The starting design is a 94-residue minibinder modelled against a fimbrial-type adhesion domain-containing protein from the Burkholderia cepacia complex. It sits with its strands paired to the target's, backbone to backbone. Every structure and verdict on binding here is computed, not measured.

Target sequence: MTPFNLSTHFHIATNPKTRISITGTQLTTTLQQNFYYTSCYNPALPPTVDLGRVAIGDLKKGNVTQQDFSLDIRCDGMNPTTKPAVKIYFAGNSPRDGMLLTGGQGQAGKAQGVGVALTDSSGVALPFAKERALRTTWTSSGADSELYRFRGKASYAASGGEIKAGRADATLTYILEYN

Starting binder sequence: SLKLEEKSKKNRGTIILDVKVEDGILKILLLILFTIDANGKEVEADPLLVEYDLKELKELAKKNGGNTVHKDYTIKVGDETWIQTPEIEFLPSN

Backbone model:
Amino acid sequence: MTPFNLSTHFHIATNPKTRISITGTQLTTTLQQNFYYTSCYNPALPPTVDLGRVAIGDLKKGNVTQQDFSLDIRCDGMNPTTKPAVKIYFAGNSPRDGMLLTGGQGQAGKAQGVGVALTDSSGVALPFAKERALRTTWTSSGADSELYRFRGKASYAASGGEIKAGRADATLTYILEYN
Amino acid sequence: SLKLEEKSKKNRGTIILDVKVEDGILKILLLILFTIDANGKEVEADPLLVEYDLKELKELAKKNGGNTVHKDYTIKVGDETWIQTPEIEFLPSN
Repeated sequence: MTPFNLSTHFHIATNPKTRISITGTQLTTTLQQNFYYTSCYNPALPPTVDLGRVAIGDLKKGNVTQQDFSLDIRCDGMNPTTKPAVKIYFAGNSPRDGMLLTGGQGQAGKAQGVGVALTDSSGVALPFAKERALRTTWTSSGADSELYRFRGKASYAASGGEIKAGRADATLTYILEYN
Repeated sequence: SLKLEEKSKKNRGTIILDVKVEDGILKILLLILFTIDANGKEVEADPLLVEYDLKELKELAKKNGGNTVHKDYTIKVGDETWIQTPEIEFLPSN
């Protein structure tokens, strides 16, 4: 049998490429690839975080309670020995990283000048752009899956302008970046 | 309150499940991450076996003036064209 090296690329019209190197002999091949997961997703219902009630004076002073939240992430596919990065970034009505505005400002019964301050567990502002995505933490392996977790913190915060009391509800979209 | 929502993002790509050489045939078992059905819906695809005759590839490498050959495999997924390109470098015999 003729010895050979095999490497393969994958691309769609606009790049990116996945590079895989395989060294073959008559009966032996070694496969390496960077593309192991078919999907990554939160298998549970994404949480709703109760941020409590905050008086306007406490909000202005920053006297607020931070609430922890976590996202459990399951990545189906292969079980690589070296666990690839699974990253997370966010979307929503955000003027800057770490700040998410509450919905319906200007409507009757809705708060104004209020947002949700968002950090990871270390106090890093949550990114609202893919290029600043944060790494999640690998936790364990299942039979056909790998598990990751992201931990964050959320609290009400003054977002600028006049603060008016009312309901302060916000929706935070998260996007998982893998492969 | 703060409500979290997940934005679904399908990866476009393939995963190599196995590579074998049997009787001079290079066999690559590919998992295509999804395909598009007749209704335009993303659905799971069955694994695809792609085969290359190594003798033919070696002849093609010689025509290119060397030991290396590229052989594109094209996968149509909806309106997209996905391209897997094996690169095979033949080595001297030991």

The binder's first strand, S1 to K7, runs along target A168 to Y174, setting binder L4 among target P47, F69, L71, L172 and Y174. Near the binder's other end, I83 to L91 pairs with the target stretch from H11 back to P3. Hydrophobic binder side chains also cover target F4, F10 and F35. Each step makes several mutations in the working design, meaning the best design so far.

## Step 1

Is the L33I, K58E, S93E variant a stronger binder than the starting design, or a weaker one? Neither; it is predicted to bind about equally well.

Binder I33 rests against target F35 and T38, just as leucine does. The new glutamates, in the binder's helix and tail, turn glancing contacts into hydrogen bonds with target T2. Such bonds near a chain end may gain little over bonds to water. The starting design remains the working design.

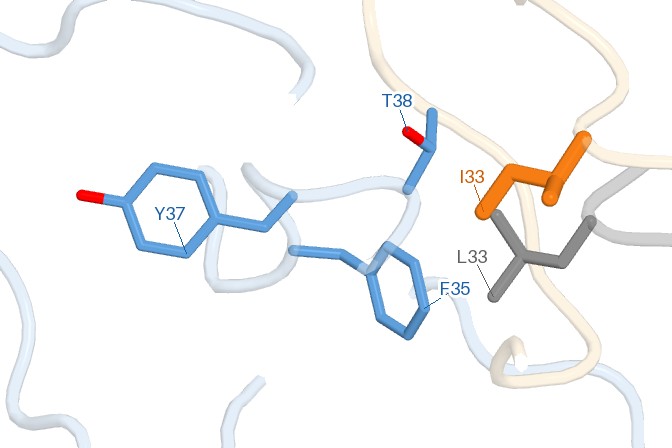
L33I beside target F35, Y37 and T38, with the old side chain gray, the new one orange and target residues blue. Only one of the repeated predictions is pictured each time, with dashes for its possible hydrogen bonds; some don't hold up in repeat predictions, and the text doesn't count them.

## Step 2

What is the likely effect of E6N, V19A and W82Y? A large loss in predicted binding, so they are dropped.

In the working design, binder E6 lies against target Y41 and hydrogen-bonds to Y174 and the backbone of N42. Binder V19 grazes target L6, and binder W82 covers target F10 and I12. Each replacement is smaller and may fall short of these partners, but the variant has no reliable pose to confirm it.

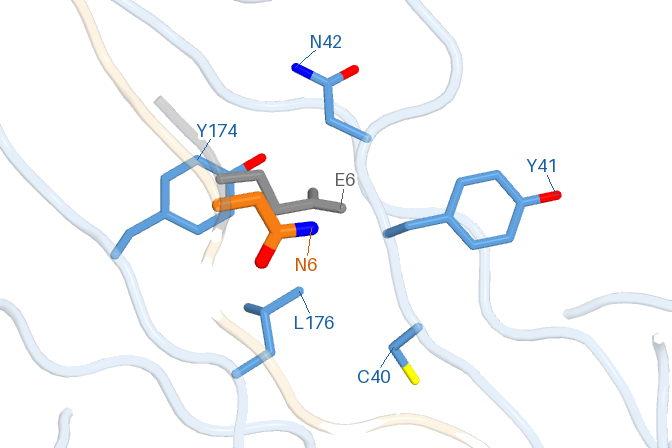
E6N near target Y41, N42 and Y174.

## Step 3

Do S1N, L33F and W82F strengthen or weaken the complex? They weaken it greatly in the prediction, and none is kept.

Before the change, binder S1 hydrogen-bonds to target Y156, A168, D169 and A170, largely through its backbone. Asparagine may fit that spot poorly, or shrinking binder W82 may uncover target F10 and I12. With the variant's placement uncertain, neither idea can be separated from the change at binder 33.

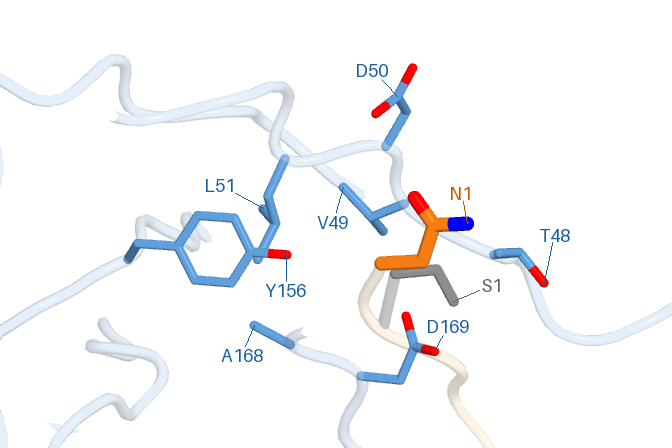
S1N among target Y156, A168 and D169.

## Step 4

Up, down or flat: where does binding go with E6P, I32K and Q84K? Far down, by prediction, so the working design stands.

Proline lacks a backbone amide hydrogen and tends to disrupt strands. It also cannot make binder E6's side-chain bonds to target N42 and Y174. Binder Q84's hydrogen bond to target T8 is at risk too, while binder I32 has no lasting contact to lose. The new contacts cannot be read reliably.

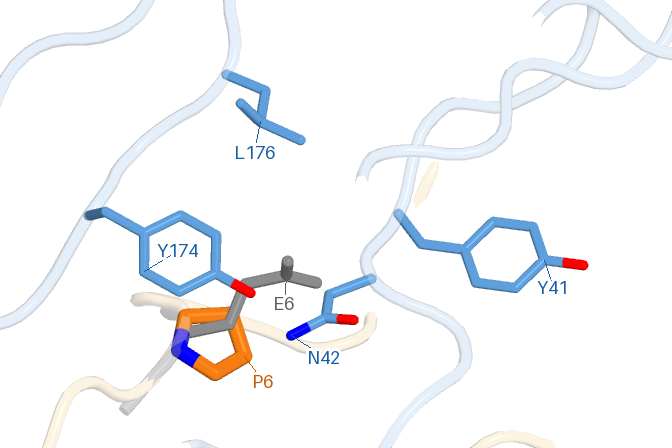
E6P beside target Y41, N42 and Y174.

## Step 5

Do E5F, I16N and I83S leave binding intact? No, they are predicted to impair it, and are discarded.

Binder I16 and I83 lean on target L31 and H11 respectively, and small polar replacements plausibly give up that packing. Binder E5 pairs with target L172 and Y174 through its backbone, which phenylalanine could in principle still do. The variant's position is too uncertain to tell.

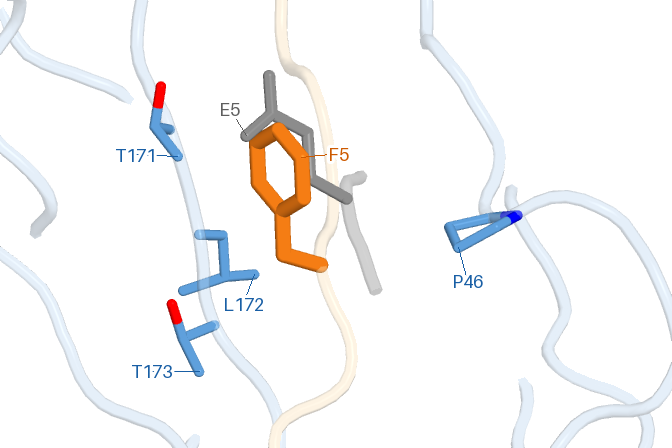
E5F near target T171, L172 and T173.

## Step 6

Which better describes the E6P, N11K, R12G variant, stronger or weaker? Much weaker, as modelled, and it is set aside.

Proline again interrupts the binder's first strand. In addition, binder N11 normally meets target F35 and Y178, and binder R12 lies against target I12 with a side chain that glycine lacks. No dependable pose emerges, so proline is a recurring suspect rather than a proven cause.

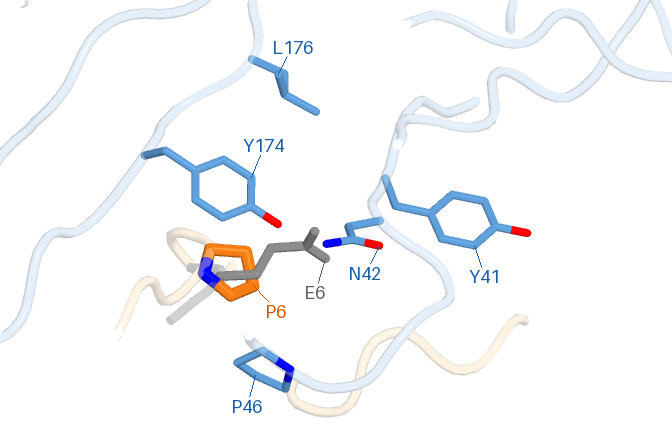
E6P with target Y41, N42, P46 and Y174.

## Step 7

What are P86L, E87Y and L91W likely to do? They lower predicted binding, so the working design is unchanged.

All lie in or just beyond the binder's last strand. Binder P86 only skims the target, but binder E87 hydrogen-bonds to target S7, and binder L91 fits against target P3 and F4. Bulkier residues might disturb this pairing, though the variant cannot be placed with confidence.

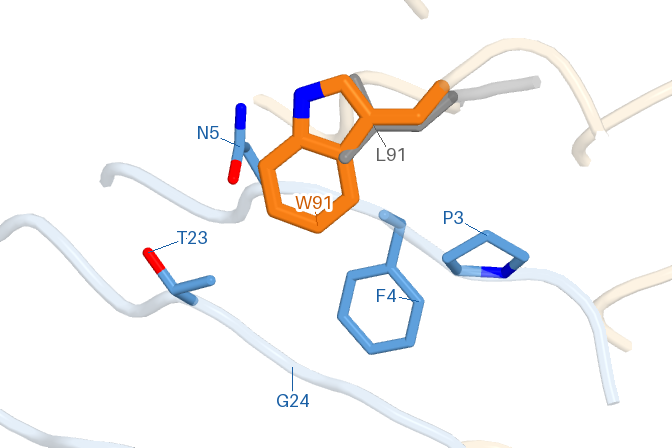
L91W near target P3, F4 and N5, with the variant laid onto the earlier design's pose.

## Step 8

Do L4A, E5S and I15E tighten or loosen the complex? They are predicted to loosen it severely, and are not kept.

Alanine would leave much of binder L4's hydrophobic pocket empty. Glutamate would put a charge where binder I15 meets target F35 to T38 and M78, and serine offers target T171 less surface than binder E5 does. These are inferences from the old contacts, since the new arrangement is unresolved.

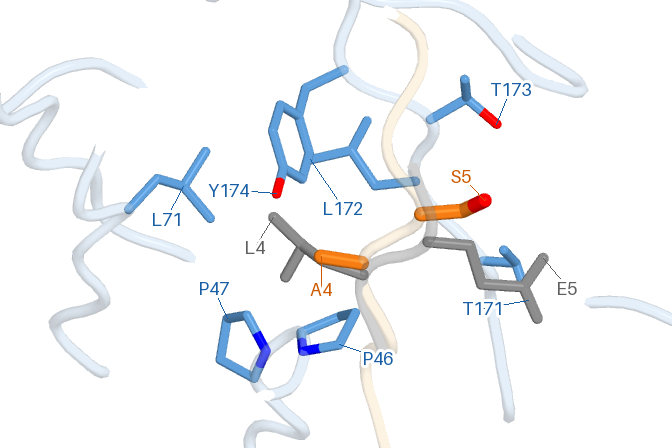
L4A and E5S among target P47, L71, T171, L172 and Y174.

## Step 9

Is binding up, down or flat with L2Y, L33F and E89D? Sharply down in the prediction, so the working design stays.

Binder L2 sits against target A170 and pairs with V49, where tyrosine may be too large. Aspartate shortens binder E89, which hydrogen-bonds to target N5. Without a trustworthy pose, the share of each mutation, including L33F, is unknown.

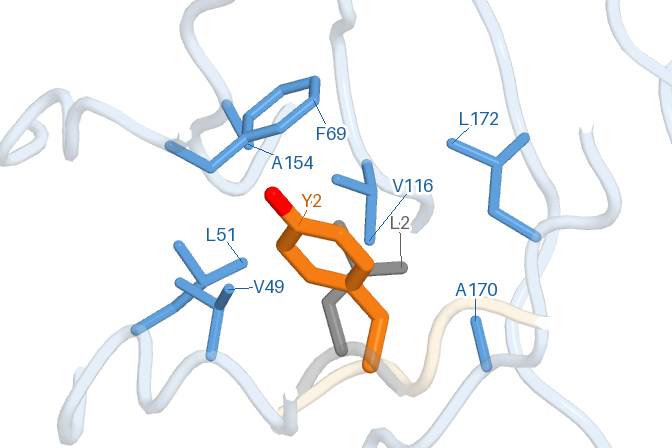
L2Y among target V49, L51, V116 and A170.

## Step 10

Does binding survive L2Y, I16W and I83H intact? No, it is predicted to suffer badly, and the mutations are dropped.

L2Y appears in another large loss, but rings also replace the binder isoleucines that touch target L31 and H11. Isoleucine's branched side chain favors strands, so those swaps could carry their own cost. The model again settles on no clear placement.

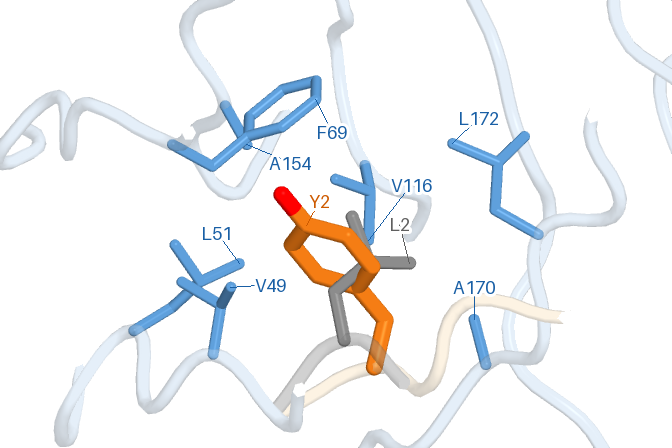
L2Y with target V49, F69, A154 and L172.

## Step 11

Is the D18K, L31Q, Q84W variant a stronger binder or a weaker one? A stronger one, by prediction, and it becomes the working design.

Binder W84 keeps glutamine's hydrogen bond to target T8 and adds packing against target F10, a natural partner for a broad aromatic ring. Binder K18 now brushes target T29 and T30, while position 31 loses its faint contact with target T38. Elsewhere, binder N11 leaves target Y178 to pair with the backbone of target Y37. Tryptophan is an appealing explanation, but it is not tested alone.

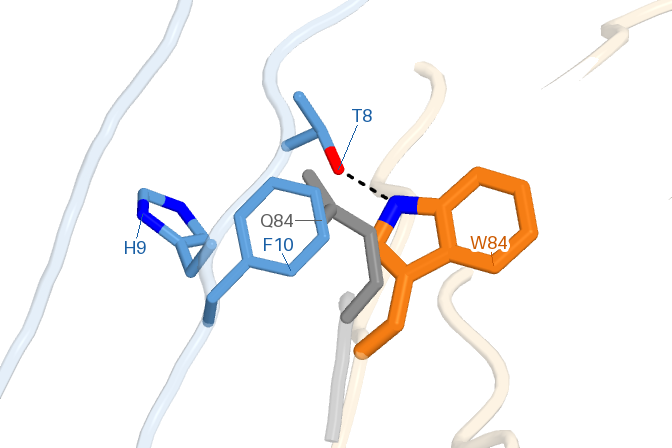
Q84W beside target T8, H9 and F10, with the old binder laid onto the new pose.

## Step 12

What is the likely effect of I32K, L33F and L57R? A large gain in predicted binding, and all are carried forward.

Going into this step, binder L33 no longer holds a steady contact. F33 reaches target F10 and F35, plausibly filling the space between their rings. Neither binder K32 nor R57, in the helix, makes lasting contact, though they may help indirectly. Binder E87 also gains a hydrogen bond to target H9, while binder W84 loses its bond to target T8.

L33F and I32K both appear in earlier losses, with other companions and in a different background. A poor combination does not condemn each of its members.

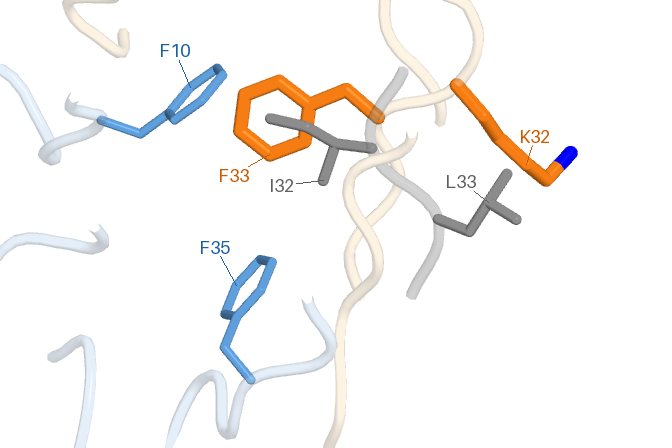
L33F and I32K with target F10 and F35, the old binder laid onto the new pose.

## Step 13

Do I15L, E80D and W84Y strengthen or weaken the complex? Neither, as far as the prediction shows, so they are not adopted.

Binder I15 by now pairs with target Q33 and nestles among F10, I20, I22 and F35. Leucine keeps all of these except I20. Binder Y84 still covers target F10 and also meets T8, suggesting that another aromatic ring can serve. Binder 80 stays at the fringe with either acid.

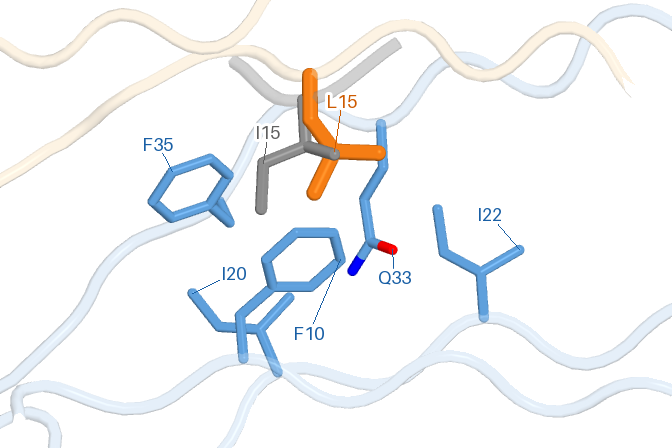
I15L among target F10, I20, I22, Q33 and F35, with the old binder laid onto the new pose.

## Step 14

Up, down or flat: how do L2Y, L4M and L54F move binding? Far down, as computed, and the working design holds.

Binder Y2 keeps leucine's contacts and adds packing with target V49, L51, A154 and L172. Binder M4 occupies the same pocket as before, and binder F54 still meets target F4. However, binder S1 loses a backbone hydrogen bond to target D169, and binder E6 loses its bond to target Y174. Extra bulk may be straining the first strand, though the contacts alone hardly explain so large a loss. Touching more residues need not mean fitting better.

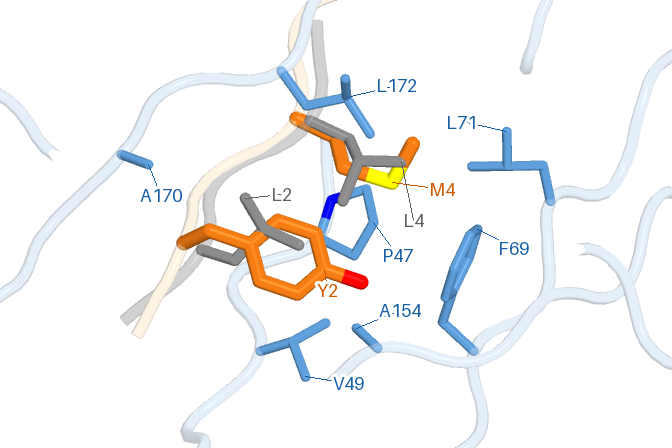
L2Y and L4M among target P47, V49, F69, L71, A170 and L172.

## Step 15

Do K9I, V21I and W84Y leave binding intact? Yes, predicted binding is essentially untouched, and the working design is retained.

Binder I9, in a loop, only grazes the target, as lysine does. Binder I21 keeps valine's contact with target F4 and adds Q26, while binder Y84 again lies against target T8 and F10. The existing packing survives, and the additions seem to matter little.

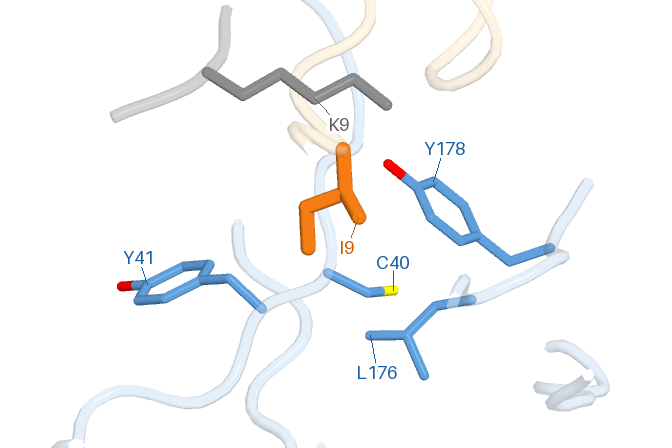
K9I near target L176 and Y178, with the old binder laid onto the new pose.

## Step 16

Which better describes the D37H, P86F, L91K variant, stronger or weaker? Weaker, in the prediction, so it is not kept.

Binder H37 gains a hydrogen bond to target Y37, and binder F86 presses on target L6 and T8, where proline makes little contact. Yet binder L17 and V19 lose their hold on T8 and L6 respectively, so the ring may simply displace them. Binder K91 keeps target P3 but gives up F4, which probably suits leucine better than a charged side chain.

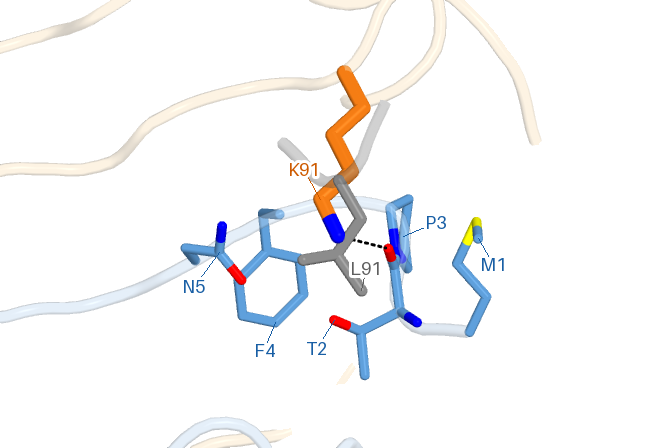
L91K beside target P3 and F4, with the old binder laid onto the new pose.

## What the target wants

The best design overall comes from step 12 and is predicted to bind far better than the start. It carries D18K, L31Q, I32K, L33F, L57R and Q84W.

Final binder sequence: SLKLEEKSKKNRGTIILKVKVEDGILKILLQKFFTIDANGKEVEADPLLVEYDLKERKELAKKNGGNTVHKDYTIKVGDETWIWTPEIEFLPSN

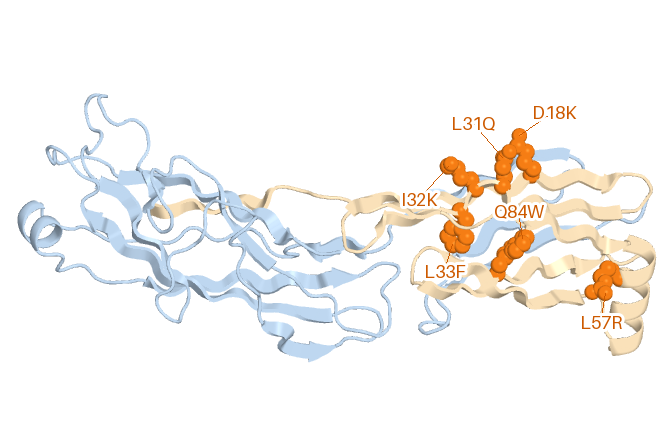
The final complex, with the target pale blue, the binder pale orange and side chains that differ from the start as orange spheres.

The predictions favor extensive strand pairing. Binder S1 to K7 follows target A168 to Y174, binder N11 to V19 follows target Y37 back to T29, and binder T81 to L91 follows target A13 back to P3. In the first strand, they favor keeping a small polar S1, leucines at 2 and 4, and a glutamate at 6 that reaches target N42 and Y174.

Around target F10 and F35, they favor hydrophobic and aromatic binder residues: phenylalanine at 33, tryptophan at 82, tryptophan or tyrosine at 84, and isoleucine or leucine at 15. Target F4 is best left covered by nonpolar side chains such as binder V21, L54 and L91.

Because the mutations come in groups, each individual preference is an inference. With that caution, the predictions favor avoiding proline at binder 6, tyrosine at 2, smaller side chains at 4 or 82, and charges at 15 or 91.